Researcher: A tryptophan on a helix of the bacterial ribonuclease VapC marks the site for our 94-residue minibinder.

The target sequence is: MRNIVADTGPLVALFYRRDRDHARVRAFLRDTPCVLATTWLVATETWHLLPAAARLQWMRWIVNGGVAVFELAPEDPRAMLALLERHRDRPMDLADASLLVLADRLGVHEILTLDRADFDTYRLPGGTPFVQVL

The starting binder is: DEDDEDDEDEEDEEFYKKYAKKQAKNMVKQAKAALKKVKKKGSATKRERFLLRFFYRMFKIFYSNGDDLNLSKAELKELKKLIKKLKKVIKKLD

Here is the predicted structure of the unmutated complex.
């Protein structure tokens, strides 16, 4: 069974029918047995990027366990800072840093993202690259 | 038109609920495998403890939302048994 960490882009695309990637993300989720995991930083970012009409659907999906949303542990900001400093030359979003910390904690290497270029450059703390599933 | 938009919203909601139920089934499979592995080893790694606590929390959510997820009485009963098992194992590992 696959565990996949989810980035903001695909989550926005899933809940916004007019997003150019809506059908692609929906098809992936339909066809791929997996457990999606993300962070509250990503979830908050997704909320802000969604049109008002879709925000309650997004929250309802979280409440129903469609995606597993993890809170940060007290030690995570230090780990996130280290990742942000390591990727200074190719700036990493704060939400992205939280996904790397989550992925490392879960032992997960697969990521659902529409931001291929940036995630190709990121490395988990052990040096392992992500495997992009889209 | 608003009528067409309402039909699409209802269809989207069915997809989201169906996926959440599928997610719950996938997590049940993972939790059973993790419990079996921990029982056989007699111990749990830091990562395994994190996952067991996570499954416990998620299954309480699925149990609470059983109507929204169209869970049967049998599925709810199985989920309740799994929640109790997870709680006991987590307490023993602490």
């Amino acid at each position: 069974m696959r565990n996949i960490v989810a980035d903001t882009g695909p989550l926005v695309a899933l809940f916004y029918r007019r997003d150019r990637d809506h059908a692609r993300v929906r098809a992936f989720l339909r066809d791929t047995p997996c457990v999606l995991a993300t962070t509250w930083l990503v979830a908050t970012e997704t909320w802000h990027l969604l049109p008002a009409a879709a925000r309650l659907q997004w929250m309802r999906w979280i409440v129903n366990g469609g995606v597993a949303v993890f809170e940060l542990a007290p030690e995570d900001p230090r780990a996130m800072l280290a990742l942000l400093e390591r990727h200074r030359d190719r700036p990493m979003d704060l939400a992205d840093a939280s996904l790397l910390v989550l992925a490392d904690r879960l032992g997960v290497h697969e990521i659902l993202t529409l931001d291929r270029a940036d995630f190709d450059t990121y490395r988990l703390p052990g040096g392992t690259p992500f495997v992009q599933v889209l | 038109d608003e009528d067409d938009e309402d039909d699409e919203d209802e269809e989207d909601e069915e997809f989201y609920k169906k996926y959440a139920k599928k997610q719950a089934k996938n997590m049940v499979k993972q939790a059973k495998a993790a419990l079996k592995k921990v029982k056989k080893k007699g111990s749990a790694t830091k990562r395994e403890r994190f996952l067991l606590r996570f499954f416990y929390r998620m299954f309480k959510i699925f149990y609470s939302n059983g109507d929204d997820l169209n869970l049967s009485k049998a599925e709810l009963k199985e989920l309740k048994k799994l929640i109790k098992k997870l709680k006991k194992v987590i307490k023993k590992l602490d």

Modeller: Every structure and every effect on binding discussed here comes from computation, with no measurement behind it. Each candidate is compared with the parent sequence, the best design up to that point.

Researcher: What about Q to L at position 23 with N to Q at position 26? In the binder's first helix, Q23 touches target V35 and hydrogen-bonds to the backbone of L36 and G66. Binder N26 touches target M1 and bonds to the C34 backbone.

Modeller: The candidate ranks worse. Both new residues touch target M1, and the leucine keeps V35, but those backbone bonds disappear, as do binder E13's links to target Q57 and R60. Leucine's side chain cannot hydrogen-bond, a plausible cause, though neither edit is isolated.

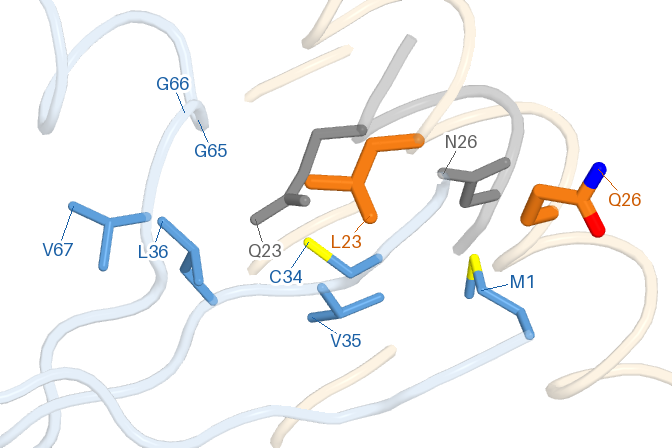
Q to L at position 23 and N to Q at position 26, old side chains gray and new orange, with target M1, C34, V35, L36 and G66 in blue. Each close-up shows one of several predicted models, with close polar atoms joined by dashes; the text goes by what most predictions agree on, which may be fewer bonds.

Researcher: And D to E at position 3 with F to M at position 54? Binder D3 is in a loop with no lasting contact, while F54, in the second helix, rests on target A68 and F70.

Modeller: This ranks better and becomes the parent sequence. Binder E3 stays free and M54 keeps target F70. Binder F50 gains target L102, while binder R47 loses a backbone bond to target R105. Flexible methionine may let its neighbours settle, but either edit could be responsible.

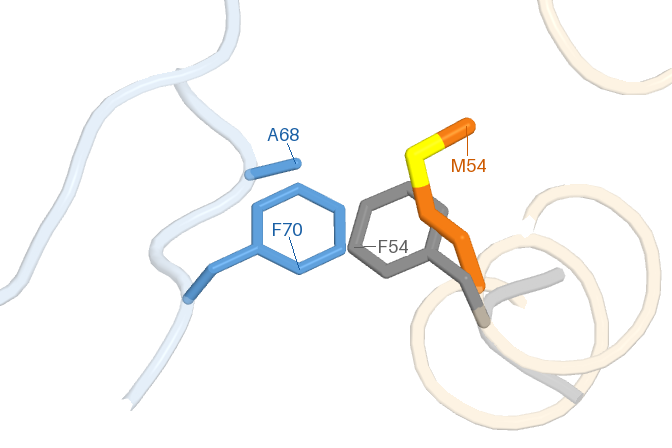
F to M at position 54, beside target A68 and F70.

Researcher: What does D to E at position 4 do? This loop residue has no steady partner on the target.

Modeller: The ranking is essentially unchanged, so the parent sequence stays. Glutamate keeps the charge and finds no partner either.

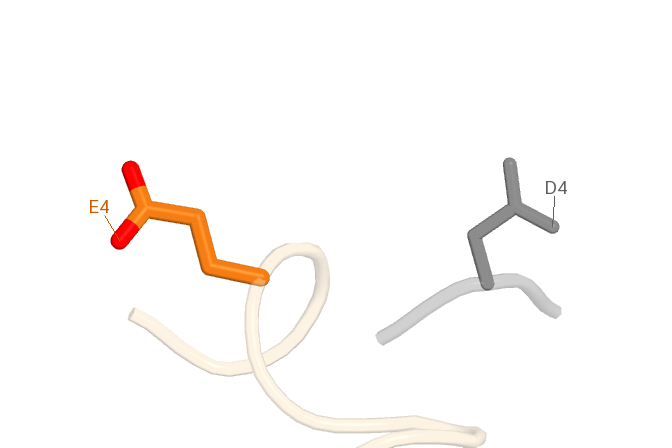
D to E at position 4, with the old binder overlaid on the new pose and no target residue nearby.

Researcher: How about N to S at position 65? This second-helix asparagine hydrogen-bonds to the backbone of target V63.

Modeller: The edit is predicted to strengthen binding and is carried forward. Serine keeps that bond and adds both a hydrogen bond and packing with target N64. A shorter polar side chain seems to fit more closely here.

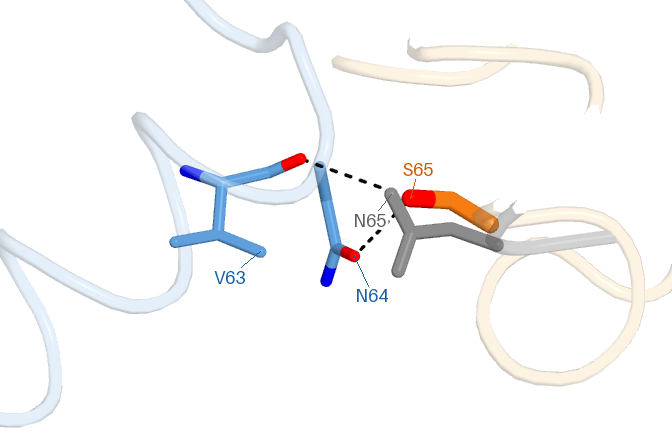
N to S at position 65, beside target V63 and N64.

Researcher: Take Y to L at position 16. Binder Y16 lies against target L14, F15, Q57 and the tryptophan, W61. Its hydroxyl bonds to the L14 backbone, and its own backbone bonds to W61.

Modeller: It underperforms in silico. Leucine keeps the same neighbours but loses the bond to target L14, suggesting that hydrophobic packing alone cannot replace tyrosine.

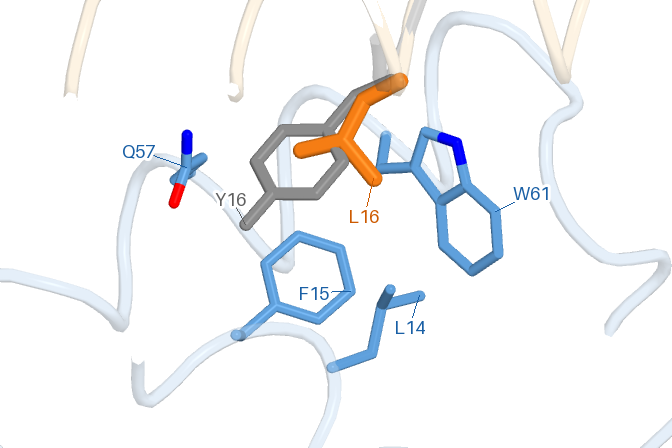
Y to L at position 16, among target L14, F15, Q57 and W61.

Researcher: What of D to Y at position 7 with E to Q at position 13? Binder D7 has no stable contact, while E13 hydrogen-bonds to target Q57 and forms a salt bridge with R60.

Modeller: The pair ranks worse. The tyrosine reaches the target's Y16, P51, A53 and A54, and the glutamine keeps Q57. However, the R60 bridge goes, as does one between binder E8 and target R17. The added packing may not repay those combined losses.

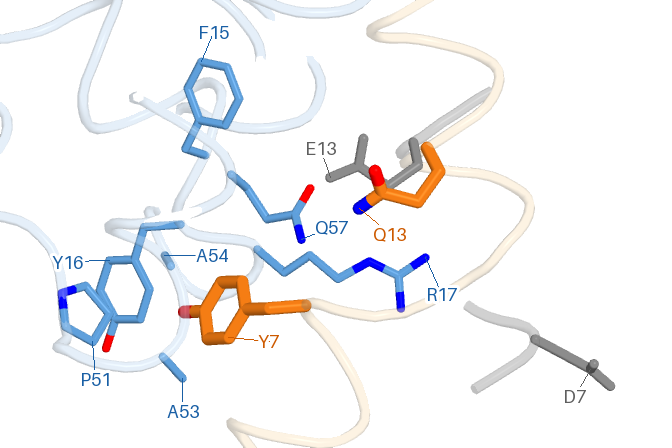
D to Y at position 7 and E to Q at position 13, old binder overlaid on the new pose, near target Y16, P51, A53, A54 and Q57.

Researcher: Consider E to D at position 13, F to Y at position 15 and D to E at position 68. Binder E13 holds target Q57 and R60, binder F15 lies on target R26 and R30, and binder D68 grazes target N64.

Modeller: Together they are predicted to weaken binding. On the target, the aspartate loses R60, the tyrosine trades R30 for L14 and a bond to the R26 backbone, and the glutamate meets N64. Either lost arginine contact might contribute.

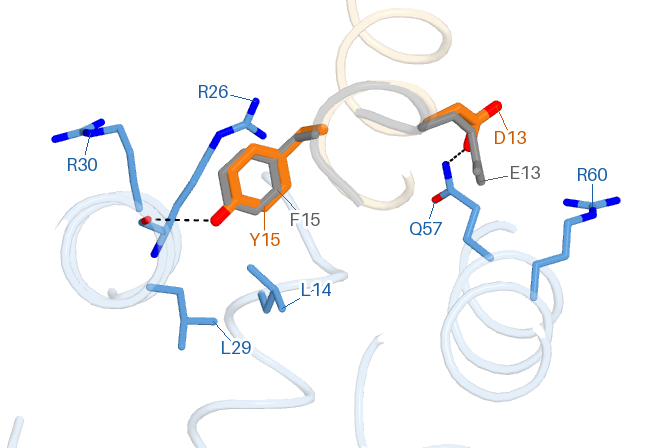
F to Y at position 15 and E to D at position 13, near target L14, R26, R30, Q57 and R60.

Researcher: And F to M at position 15, M to K at position 27 and F to Y at position 50? On the target, the first touches R26 and R30, the second V35, and the third F70, L102, R105 and L106.

Modeller: That ranks far worse, and the binder cannot be placed reliably, so there are no new contacts to read. Putting a charge and a hydroxyl against largely hydrophobic partners may be costly.

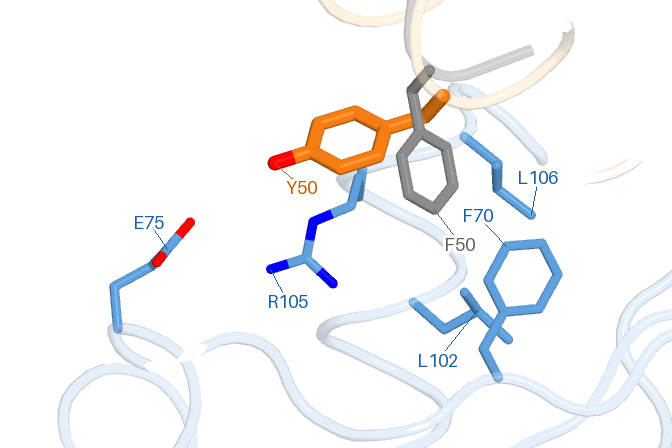
F to Y at position 50, with target F70, L102, R105 and L106.

Researcher: What about Y to V at position 16, A to Y at position 20 and L to V at position 69? Binder Y16 sits by target L14, F15, Q57 and W61, while binder A20 and L69 touch target N64.

Modeller: The candidate underperforms in silico. Binder V16 retains only packing with target W61, though binder Y20 reaches target W61, N64 and G66, and binder V69 keeps its contact. The salt bridge to target R60 also goes. Bulk at position 20 apparently cannot make up for these losses.

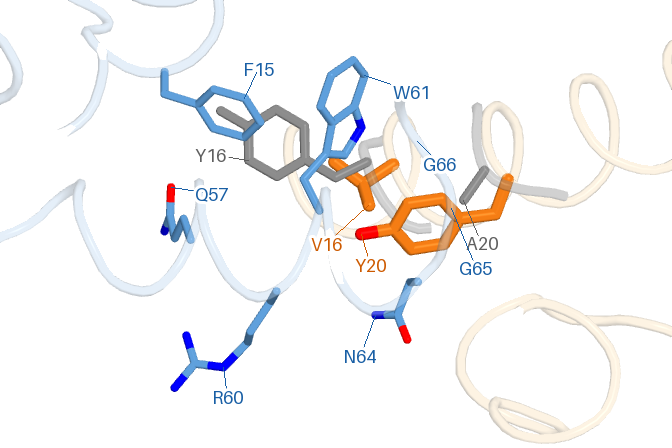
A to Y at position 20 and Y to V at position 16, near target W61, N64 and G66.

Researcher: Suppose we combine Y to F at position 16, Q to K at position 30 and F to E at position 50. Binder Y16 bonds to target L14, binder Q30 to target N3, and binder F50 covers the patch around target F70.

Modeller: Binding is predicted to weaken. The phenylalanine preserves the packing but not the L14 bond, the lysine swaps target N3 for M1, and the glutamate touches only target R105. The missing hydroxyl and the uncovered patch are both plausible causes.

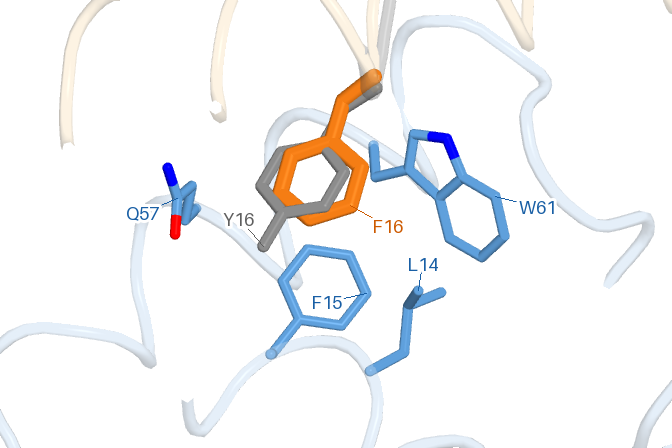
Y to F at position 16, among target L14, F15, Q57 and W61.

Researcher: How do K to F at position 22, M to E at position 58 and L to D at position 69 fare? On the target, the lysine bonds to the backbone of L29 and R30, the methionine touches G65 and A68, and the leucine meets N64.

Modeller: They rank far worse, with no trustworthy bound arrangement. Burying acids where hydrophobic side chains sit could be the problem, but no modelled contacts confirm it.

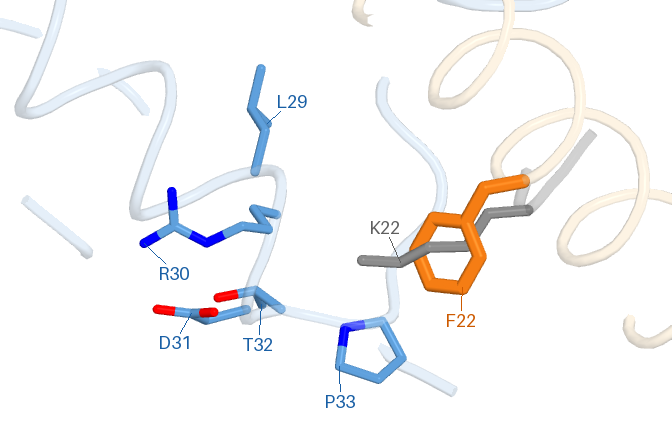
K to F at position 22, with target L29, R30 and P33.

Researcher: And Y to S at position 16, N to V at position 26 and M to V at position 27? Their target partners are, respectively, the group around L14 and W61, then M1 and C34, then V35.

Modeller: These are predicted to weaken binding greatly. The serine touches only target W61, binder V26 lies on target P33 and C34 without a hydrogen bond, and binder V27 hardly reaches target V35. The smaller side chains probably leave the first helix poorly seated.

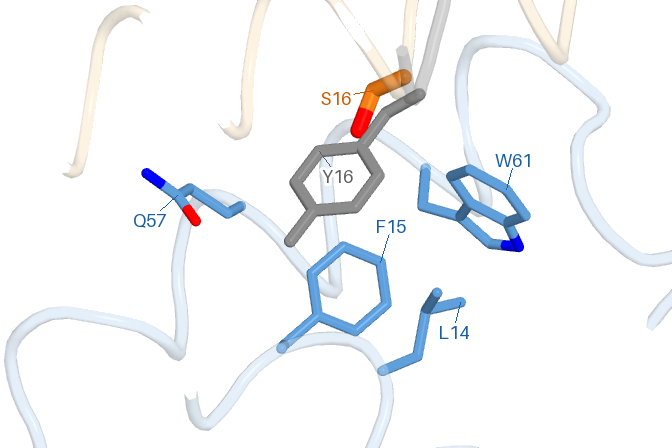
Y to S at position 16, among target L14, F15, Q57 and W61.

Researcher: What happens with D to Y at position 7, Y to L at position 19 and N to Q at position 26? Binder D7 is free, and Y19 touches target L29, L36, W61 and G66. Binder N26 meets target M1 and C34.

Modeller: This outperforms the parent sequence in silico, and all three edits are kept. Binder Y7 has no steady contact, L19 nestles against target L14, L29 and W61, and binder Q26 rests on target P33 and C34. Leucine may suit that hydrophobic cluster better, though its share cannot be separated.

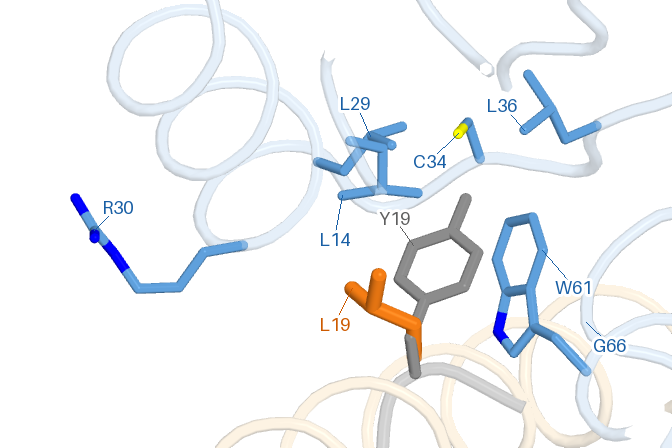
Y to L at position 19, among target L14, L29, L36 and W61.

Researcher: Then E to L at position 8 with L to F at position 19? Binder E8 forms a salt bridge with target R17, and binder L19 occupies that cluster.

Modeller: The result ranks far worse. The new leucine leaves target R17 for F15 and Q57, while the phenylalanine loses target L14 and gains C34 and L36. The lost charge pair or a shifted helix could explain it.

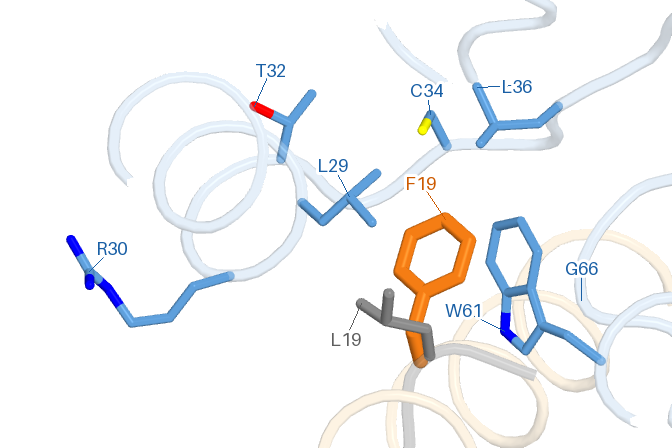
L to F at position 19, among target L29, C34, L36 and W61.

Researcher: What about F to Y at position 15 alone, where the ring lies on target R26 and R30?

Modeller: It ranks worse. Tyrosine gains a bond to the target's R26 backbone but again loses R30. Accommodating the hydroxyl may draw the ring away from better packing.

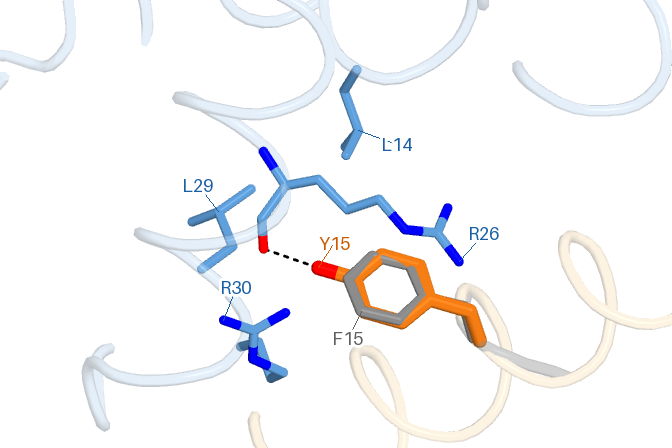
F to Y at position 15, beside target R26 and R30.

Researcher: And E to Q at position 13 with D to E at position 68? The first engages target Q57 and R60, and the second just brushes N64.

Modeller: They rank about level, and neither is kept. The glutamine only skims target Q57, the glutamate meets target N64, and binder Y7 reaches target A53 and A54. Either the gains offset the losses or the R60 bridge matters little.

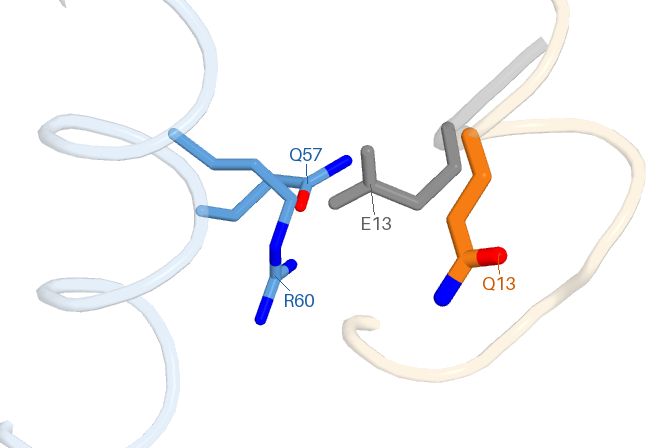
E to Q at position 13, near target Q57 and R60.

Researcher: How does Q to W at position 23 do? The glutamine touches target V35 and now bonds to the backbone of L36, G65 and G66.

Modeller: It underperforms by a wide margin in silico. Tryptophan contacts target L29, C34, L36 and G66 and bonds to the C34 backbone, but the original bonds vanish and binder L19 loses target L14. Its bulk probably disrupts a close polar fit.

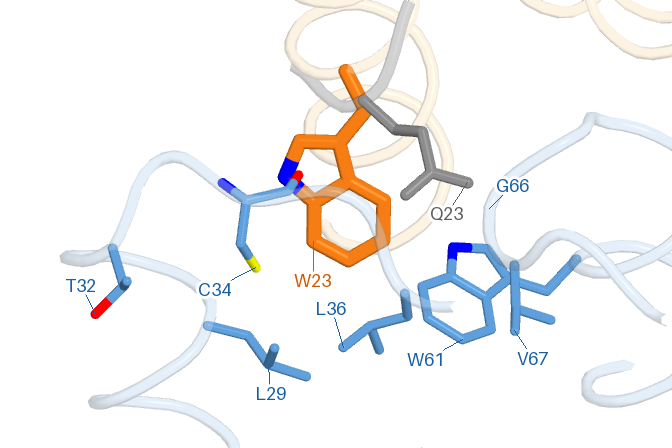
Q to W at position 23, among target L29, C34, L36 and G66.

Researcher: What of D to E at position 4, E to N at position 8 and K to Q at position 22? The first is free, the second pairs with target R17, and the third bonds to the target's R30 backbone.

Modeller: Predicted binding is about the same, so the parent sequence stands. Binder E4 and N8 have no steady partners, while Q22 bonds to the target's L29 backbone and touches P33. The lost salt bridge seems dispensable or compensated.

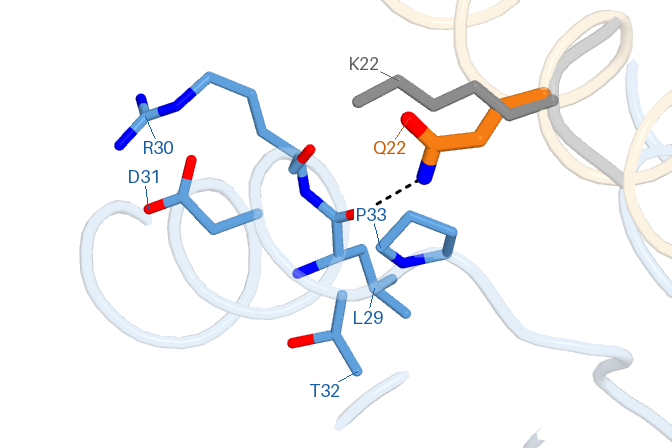
K to Q at position 22, beside target L29, R30 and P33.

Researcher: Which design is best overall?

Modeller: It carries D to E at position 3, D to Y at position 7, Y to L at position 19, N to Q at position 26, F to M at position 54 and N to S at position 65, and it ranks far better than the start.

Its sequence is: DEEDEDYEDEEDEEFYKKLAKKQAKQMVKQAKAALKKVKKKGSATKRERFLLRMFYRMFKIFYSSGDDLNLSKAELKELKKLIKKLKKVIKKLD

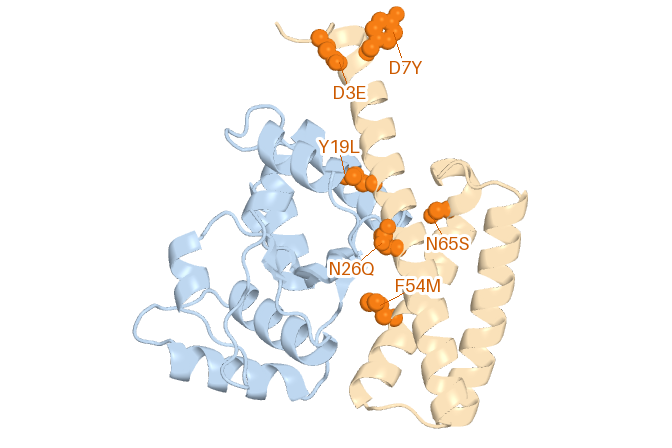
The whole final complex, with the target pale blue, the binder pale orange and side chains that differ from the start as orange spheres.

Researcher: So what does this target want from a binder?

Modeller: On the first helix, the predictions favor side chains that both pack and bond to the target's backbone: tyrosine at position 16, beside target L14 and W61, and glutamine at 23, reaching target L36, G65 and G66. Phenylalanine is preferred to tyrosine at 15. Leucine at 19 appears to suit the hydrophobic cluster, though that evidence comes from combined edits. Acids at 8, 12 and 13 pair with target arginines, but those at 8 and 13 can be replaced in some combinations.

On the second helix, the predictions favor a small polar serine at 65 beside target N64 and, less certainly, hydrophobic residues at 50, 54 and 58 along target F70 and A68. They argue against shrinking position 16 or removing its hydroxyl, against hydrophobic replacements at 23 and, tentatively, against charges at hydrophobic contacts. New contacts that displace the existing backbone bonds at 23 are a poor trade in these models.